Researcher: A lone tyrosine sits among the arginines and lysines of this site on NADH dehydrogenase [ubiquinone] 1 alpha subcomplex subunit 2, from Echinostomatoidea.

The target sequence is: MSTTMASLAKFGPKVKELRILLSPSAVSSKGTREFLTKHYATLKRENPQLKFMIREAQGTSPKVYTRYEYGKEAMISLVDNSAEEVLEKIKDLSRC

The starting binder, a nanobody, is: QVQLVESGGGLVQAGGSLRLSCAASERLSSDWDVGWFRQAPGKEREFVAAIYGSLGIKDYADSVKGRFTISRDNNKNTISLQMNSLKPEDTAVYYCAARDPESDGPGGDGFAHWGQGTQVTVSS

Computed backbone of the complex, before any changes:
């Protein structure tokens, strides 16, 4: 077990909000649910300025919306991603 | 306008237990975040525990893991903190806090609704 505590991801001031949509039950959202269970609390603590929301809806495919300055938004699909793949996509968003 | 009121604080011997309760003046949607913070004299307020959203993701400060348990009863509109194996360093004013995840306000610490606090004193 590593004793080193490293940040999962640090978002700059240009990223205003992350919104993760997922199904509470569908298989395509399983990795996204696991990602949230494992890492959501840590990411919120590391990014207190970031509005980081979870939205559940039956029948929706998993995805993350990112809101930037001036109302700009982008979306990335999380369909069938593992928890680790979702984490890497979130880390990639933090480097923007 | 949500008001939060803590109760259950008091004086307890080291090794003892207390259960804090927080009543909200209105029903909070299950997707709100709720939590407990504490502040000892001369120190900054620190995170203790939280329940995030309707998935019910729980988190605890390292200093209280295994000893404290946060719980939420949406039917009674209450948030509780069971504190076991109390130590003198747990002495502080404990605050209940809540956040509407749909708010567009500044992201800071994120919690916008705070109780007045309840004193917990753990004697050695």
């Amino acid at each position: 077990m590593s004793t080193t505590m490293a940040s999962l991801a640090k978002f700059g001031p240009k990223v205003k909000e992350l919104r993760i949509l997922l199904s509470p039950s569908a298989v395509s959202s399983k990795g996204t649910r696991e990602f949230l269970t494992k890492h959501y609390a840590t990411l919120k603590r590391e990014n207190p300025q970031l509005k980081f929301m979870i939205r559940e809806a039956q029948g929706t495919s998993p995805k993350v919306y990112t809101r930037y300055e001036y109302g700009k938004e982008a979306m990335i699909s999380l369909v069938d991603n593992s928890a680790e793949e979702v984490l890497e996509k979130i880390k990639d968003l933090s480097r923007c | 306008q949500v008001q939060l009121v803590e109760s259950g604080g008091g004086l307890v011997q080291a090794g003892g237990s207390l259960r804090l309760s927080c009543a909200a003046s209105e029903r909070l949607s299950s997707d709100w975040d709720v939590g407990w913070f504490r502040q000892a004299p001369g120190k900054e307020r620190e995170f203790v525990a939280a329940i995030y959203g309707s998935l019910g993701i729980k988190d605890y400060a390292d200093s209280v893991k295994g000893r404290f348990t946060i719980s939420r009863d949406n039917n009674k509109n209450t948030i509780s903190l069971q504190m076991n194996s109390l130590k003198p360093e747990d002495t502080a004013v404990y605050y209940c806090a809540a956040r509407d995840p749909e708010s567009d306000g500044p992201g800071g610490d994120g919690f916008a609704h705070w109780g007045q606090g309840t004193q917990v004193t753990v004697s050695s």

Numbering runs sequentially along each chain, with no antibody scheme. How do they meet?

Modeller: The binder's CDR2 loop lies against a helix bearing that tyrosine, target Y40, while CDR3 reaches target R55 on a strand. All structures and effects on binding here are computed predictions, not measurements. Each variant is compared with the template, the best design so far.

Researcher: What does L55Y, in the binder's CDR2, do?

Modeller: The modelled interface improves, and this becomes the template. Leucine touches only target L36, whereas tyrosine also reaches Y40, I54 and E56, so the ring probably helps by spanning helix and strand. The binder shifts, its S54 trading a hydrogen bond to target E56 for one to Y40.

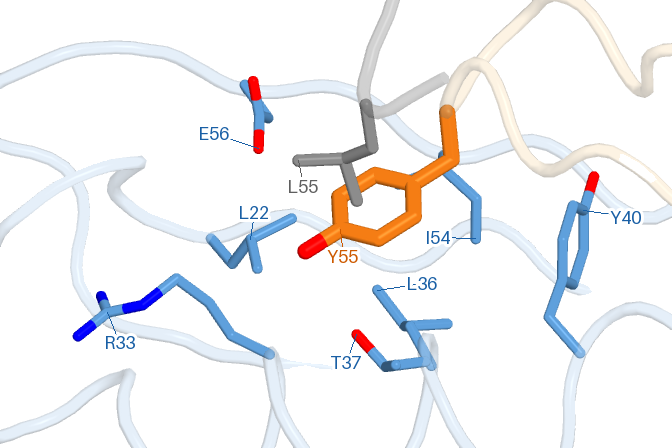
L55Y, with the old side chain gray, the new one orange and target residues, including L36, Y40 and I54, blue. In every panel, a dashed line is a polar contact in that particular model; a bond that most other predictions lack is treated as absent in the text.

Researcher: And a larger ring there, Y55W?

Modeller: It ranks worse, so tyrosine stays. Tryptophan adds contacts with target L22 and R33 and a hydrogen bond to E56, but leaves Y40, which also loses its bond to binder S54. Engaging Y40 may matter more than touching extra residues.

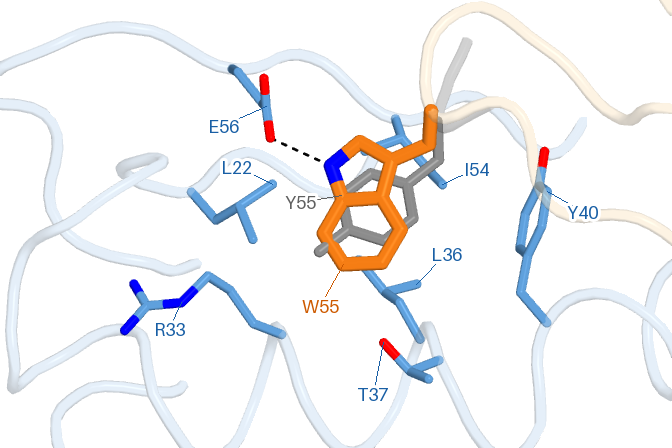
Y55W beside target L22, R33, Y40 and E56.

Researcher: What about Y55R?

Modeller: That is predicted to be very harmful, and no reliable pose emerges. The ring that lay against target L36, Y40 and I54 becomes a flexible, charged chain, presumably a poor match for that largely nonpolar patch.

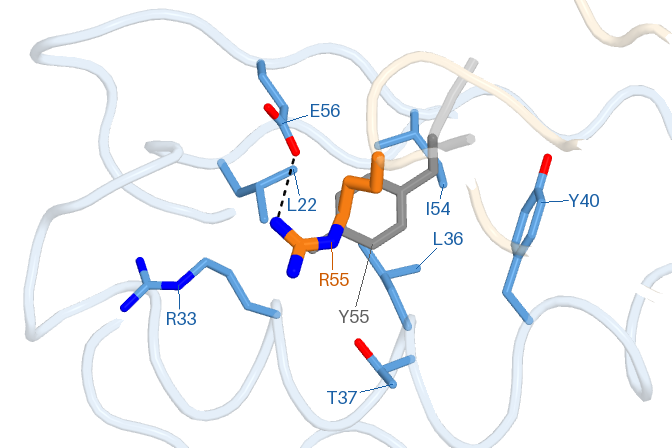
Y55R beside target L36, Y40 and I54.

Researcher: How does D33R in CDR1 fare with G107D in CDR3?

Modeller: The pair ranks far worse, leaving the binder's placement uncertain. Binder D33 forms a salt bridge with target K44, which arginine would likely repel, while binder G107 only grazes target Q49. The charge reversal is the natural suspect, but the changes aren't separated.

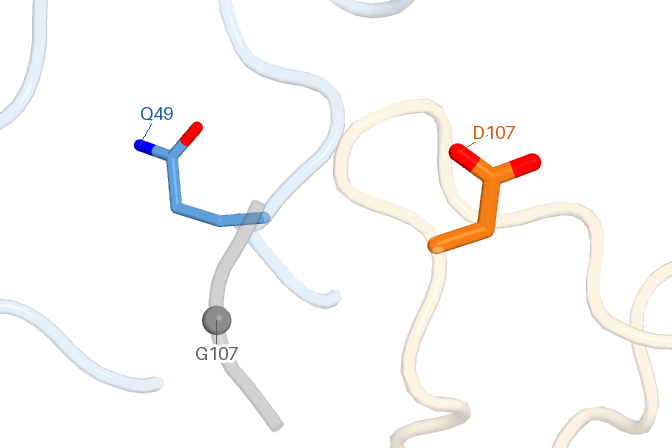
G107D near target Q49, with the variant laid onto the earlier pose.

Researcher: What happens with Y52K, in CDR2?

Modeller: It is predicted to bind much more weakly, with no dependable pose. Binder Y52 rests on Y40, A41 and K44 of the target helix. Lysine gives up that broad aromatic face and may bring a like charge close to K44.

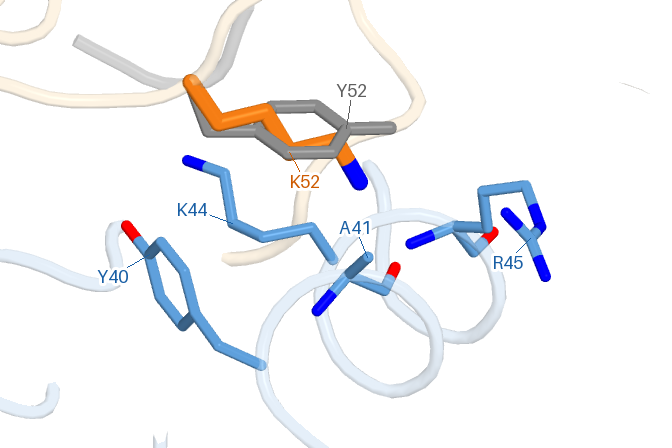
Y52K laid onto the earlier pose, near target Y40, A41 and K44.

Researcher: And Y52L together with E102Y in CDR3?

Modeller: This is computed to be strongly unfavorable, and the binder finds no settled position. Besides losing the ring at 52, it loses the acid at 102, which pairs with target R55 while lying against M53. Either loss could be responsible.

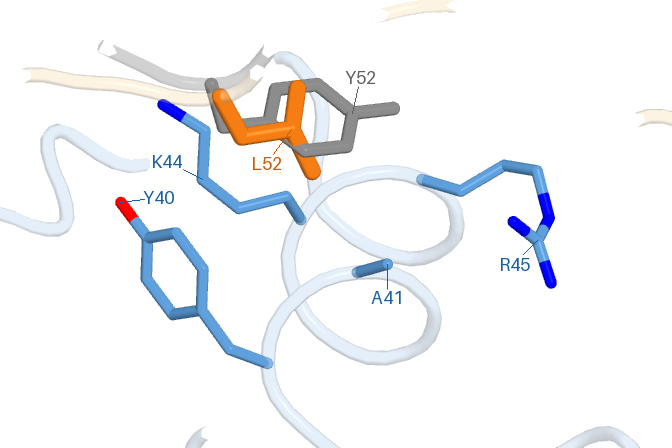
Y52L beside target Y40, A41, K44 and R45.

Researcher: What about D31S in CDR1 with G110E in CDR3?

Modeller: The modelled interface deteriorates sharply, with no trustworthy pose. Serine cannot keep the salt bridge from binder D31 to target R55. Binder G110 only brushes target P48, but glutamate there might restrict the loop, so the blame can't be assigned.

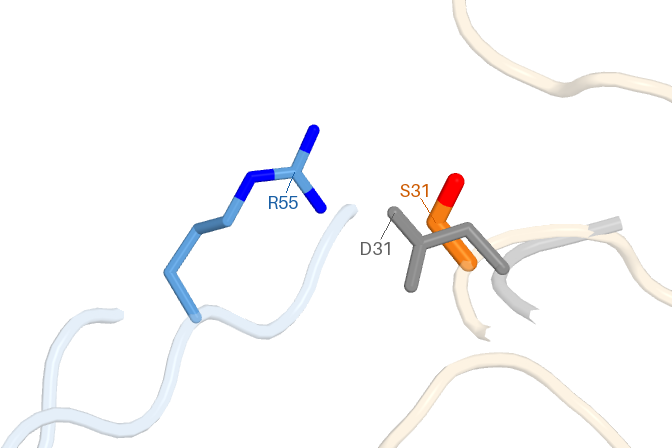
D31S beside target R55.

Researcher: What does S54T do in CDR2?

Modeller: It ranks far worse, and the binder can't be placed reliably. The serine hydrogen-bonds to target Y40 and to the backbone of target I54. Threonine keeps a hydroxyl, so I infer that its extra methyl group crowds the spot or turns the hydroxyl away.

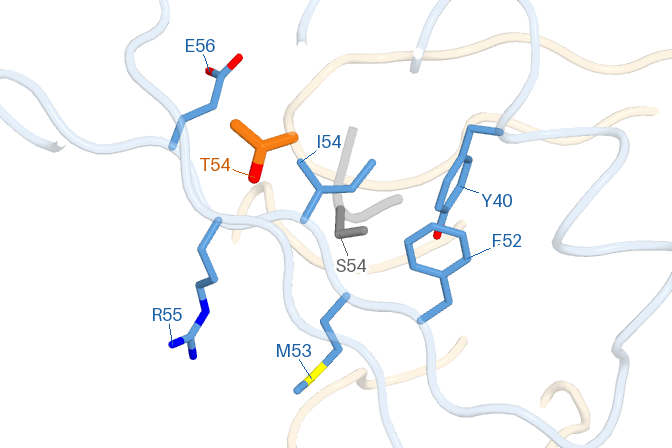
S54T among target Y40, M53 and I54.

Researcher: How about P101A and G108P, both in CDR3?

Modeller: Together they are predicted to be helpful, and both enter the template. Position 101 skims target K51 and M53 before and after, while 108 loses a faint contact with Q49. Elsewhere, binder E102 gains a salt bridge to target R19. Moving the proline may reshape the loop, but the changed residues' own contacts explain little.

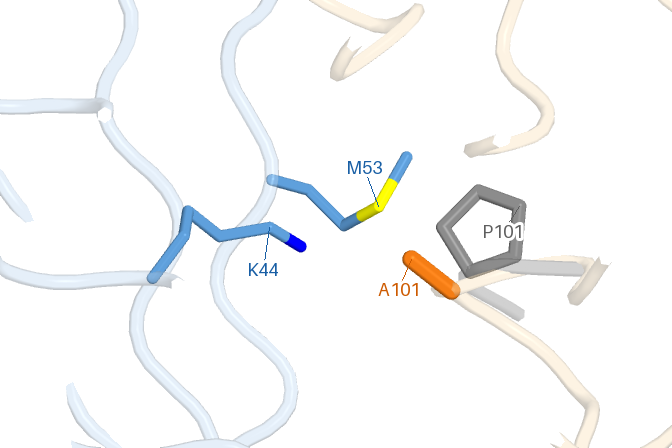
P101A near target K44 and M53.

Researcher: What comes of S54I in CDR2?

Modeller: It is computed to be highly unfavorable, without a credible pose. Isoleucine has no hydroxyl to bond with target Y40 or the target I54 backbone. Like threonine, it branches close to the main chain, which again suggests a shortage of room.

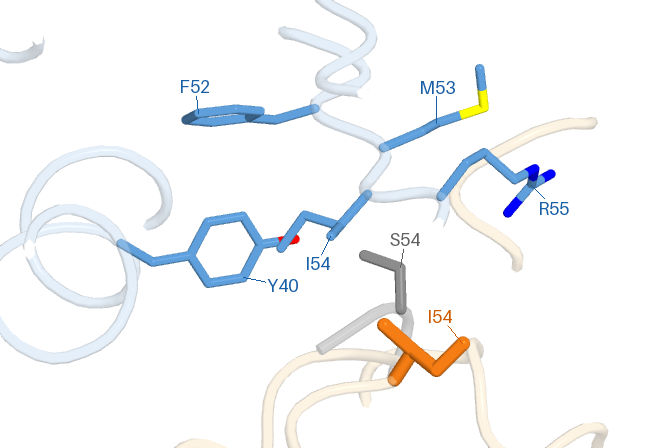
S54I among target Y40, F52, M53 and I54.

Researcher: And I57M with D59Y, further along CDR2?

Modeller: That variant is predicted to bind far more weakly, and its placement is unresolved. In the template, I57 leans on target Y40, and D59 touches target A41 and pairs with R45. Losing that salt bridge is a plausible cause, though methionine could contribute.

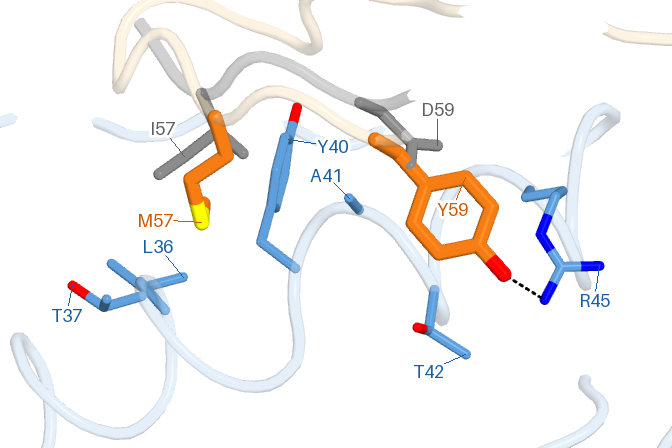
I57M and D59Y beside target Y40, A41 and R45.

Researcher: What does G105E do in CDR3?

Modeller: It ranks better and is carried forward. Glycine has no lasting contact with the target, whereas glutamate forms a salt bridge with target K51. An added acid appears to suit this basic stretch of strand.

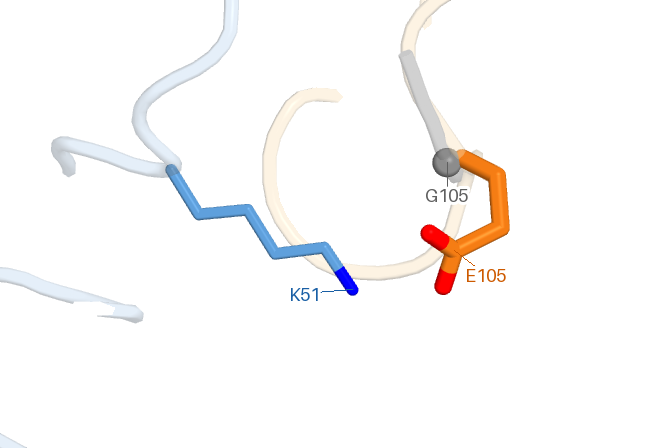
G105E beside target K51.

Researcher: What about D33L, in CDR1?

Modeller: The modelled interface deteriorates severely, leaving no clear pose. Leucine is close to aspartate in size but cannot form its salt bridge with target K44. As a single change, this argues more directly than the earlier pair that the acid matters.

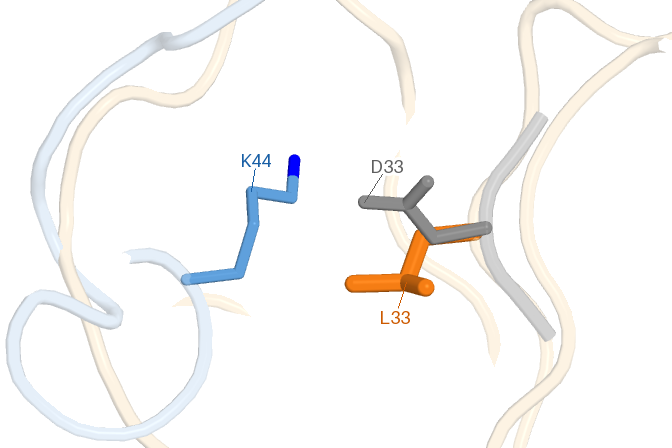
D33L near target K44, with the variant laid onto the earlier pose.

Researcher: Suppose proline returns to CDR3, with A101P?

Modeller: It is predicted to be harmless, ranking about the same, and the template keeps alanine. Both residues rest against target M53. Binder E102 and E105 lose their bridges to target R19 and K51, but binder D104 gains bridges to K51 and R67, perhaps compensating. This hints that the earlier gain owed more to G108P.

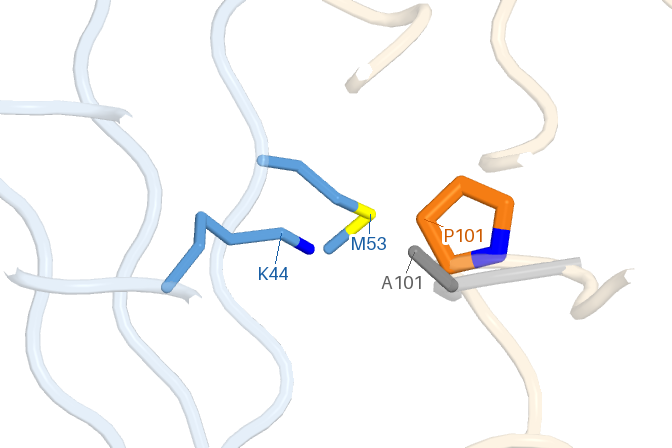
A101P near target K44 and M53.

Researcher: And A101G?

Modeller: That ranks far worse. Glycine scarcely reaches target M53, binder S54 and Y55 let go of target Y40, and binder E105 loses target K51. Since alanine and proline both serve, the position seems to need some nonpolar bulk, a less flexible backbone, or both.

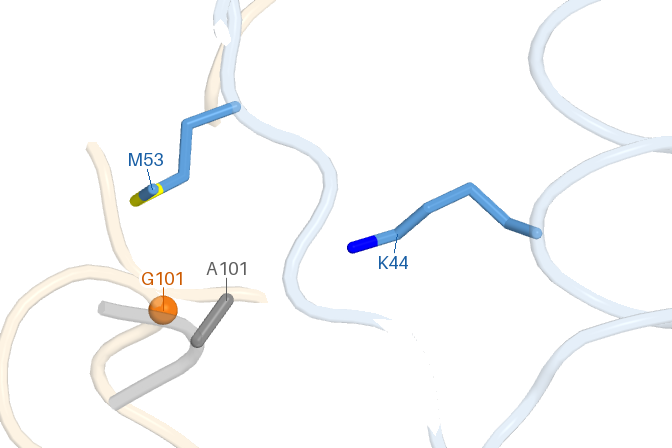
A101G near target K44 and M53.

Researcher: How does D31L in CDR1 fare with D104H in CDR3?

Modeller: The pair is predicted to be very harmful. Position 31 loses its salt bridge to target R55, and 104 its slight contact with K51. The binder shifts, and its E102 and E105 part from target R19 and K51. Both variants lacking D31 fare badly, but each carries a second change.

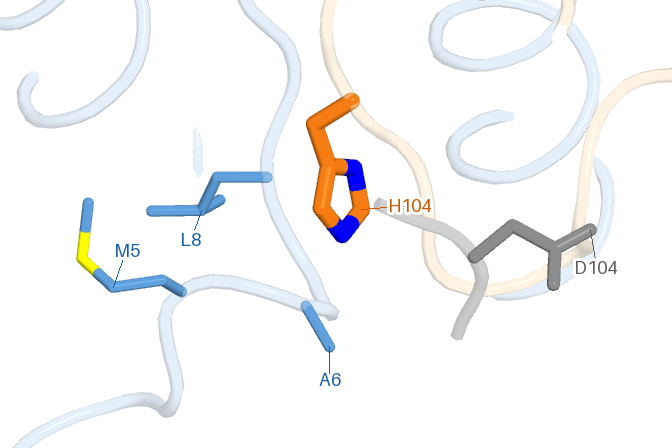
D104H with target M5, A6 and L8, the old binder laid onto the new pose.

Researcher: What if CDR2 gets its leucine back, with Y55L?

Modeller: Predicted binding is much weaker. Leucine keeps target L36 and I54 but misses Y40 and E56, and binder S54 loses its hydrogen bonds. The tyrosine apparently both covers the patch and holds its neighbor in place.

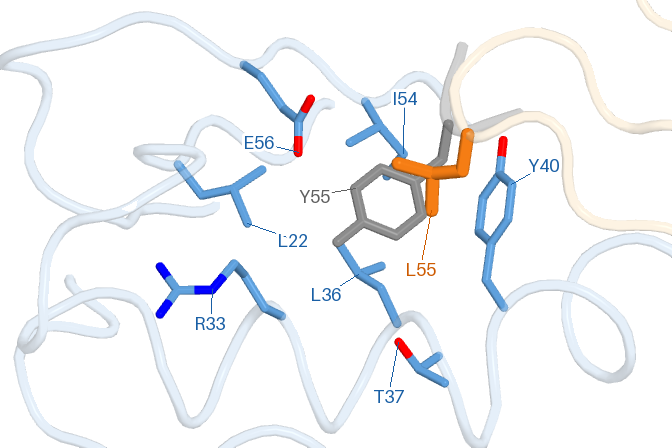
Y55L beside target L36, Y40, I54 and E56.

Researcher: And E102W, in CDR3?

Modeller: It is computed to be strongly unfavorable. Tryptophan lies against target R19, M53 and R55 and keeps the backbone hydrogen bond to K51, but the salt bridges to the arginines vanish. The binder also shifts, its S54 and Y55 losing target Y40. Bulk seems no substitute for charge here.

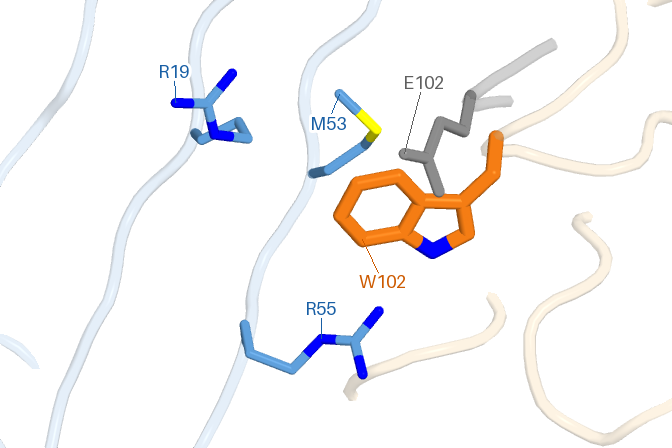
E102W beside target R19, M53 and R55.

Researcher: Which design comes out best overall?

Modeller: The one carrying L55Y, P101A, G105E and G108P. It ranks far better than the start, and its interface is predicted with confidence.

Its sequence is: QVQLVESGGGLVQAGGSLRLSCAASERLSSDWDVGWFRQAPGKEREFVAAIYGSYGIKDYADSVKGRFTISRDNNKNTISLQMNSLKPEDTAVYYCAARDAESDEPGPDGFAHWGQGTQVTVSS

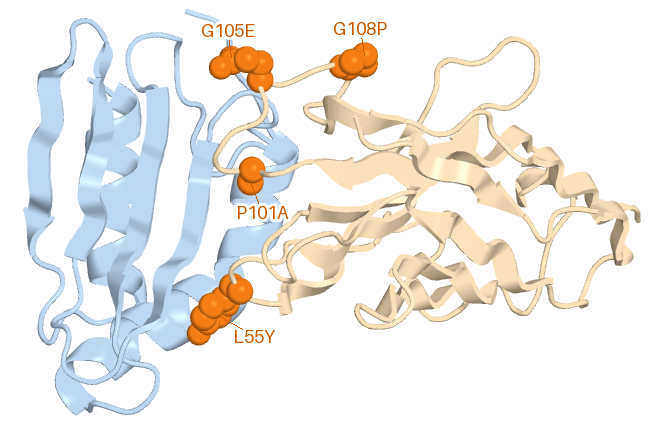
The final complex, target pale blue and binder pale orange, with side chains that differ from the start as orange spheres.

Researcher: So what does this target want from a binder?

Modeller: The predictions favor acids facing its basic residues: binder D33 at target K44, E102 at R19 and R55, and E105 at K51. Binder D31 at target R55 and D59 at R45 fit the pattern, though neither is changed alone.

Around target Y40, they favor tyrosines at binder positions 52 and 55 and a small, hydrogen-bonding serine at 54, with binder I57 alongside. Against target M53, either alanine or proline suits position 101.

They disfavor removing or reversing those acids, lysine at 52, branched residues at 54, glycine at 101, and leucine, tryptophan or arginine at 55. Above all, they favor keeping CDR2's hold on target Y40 together with the surrounding salt bridges.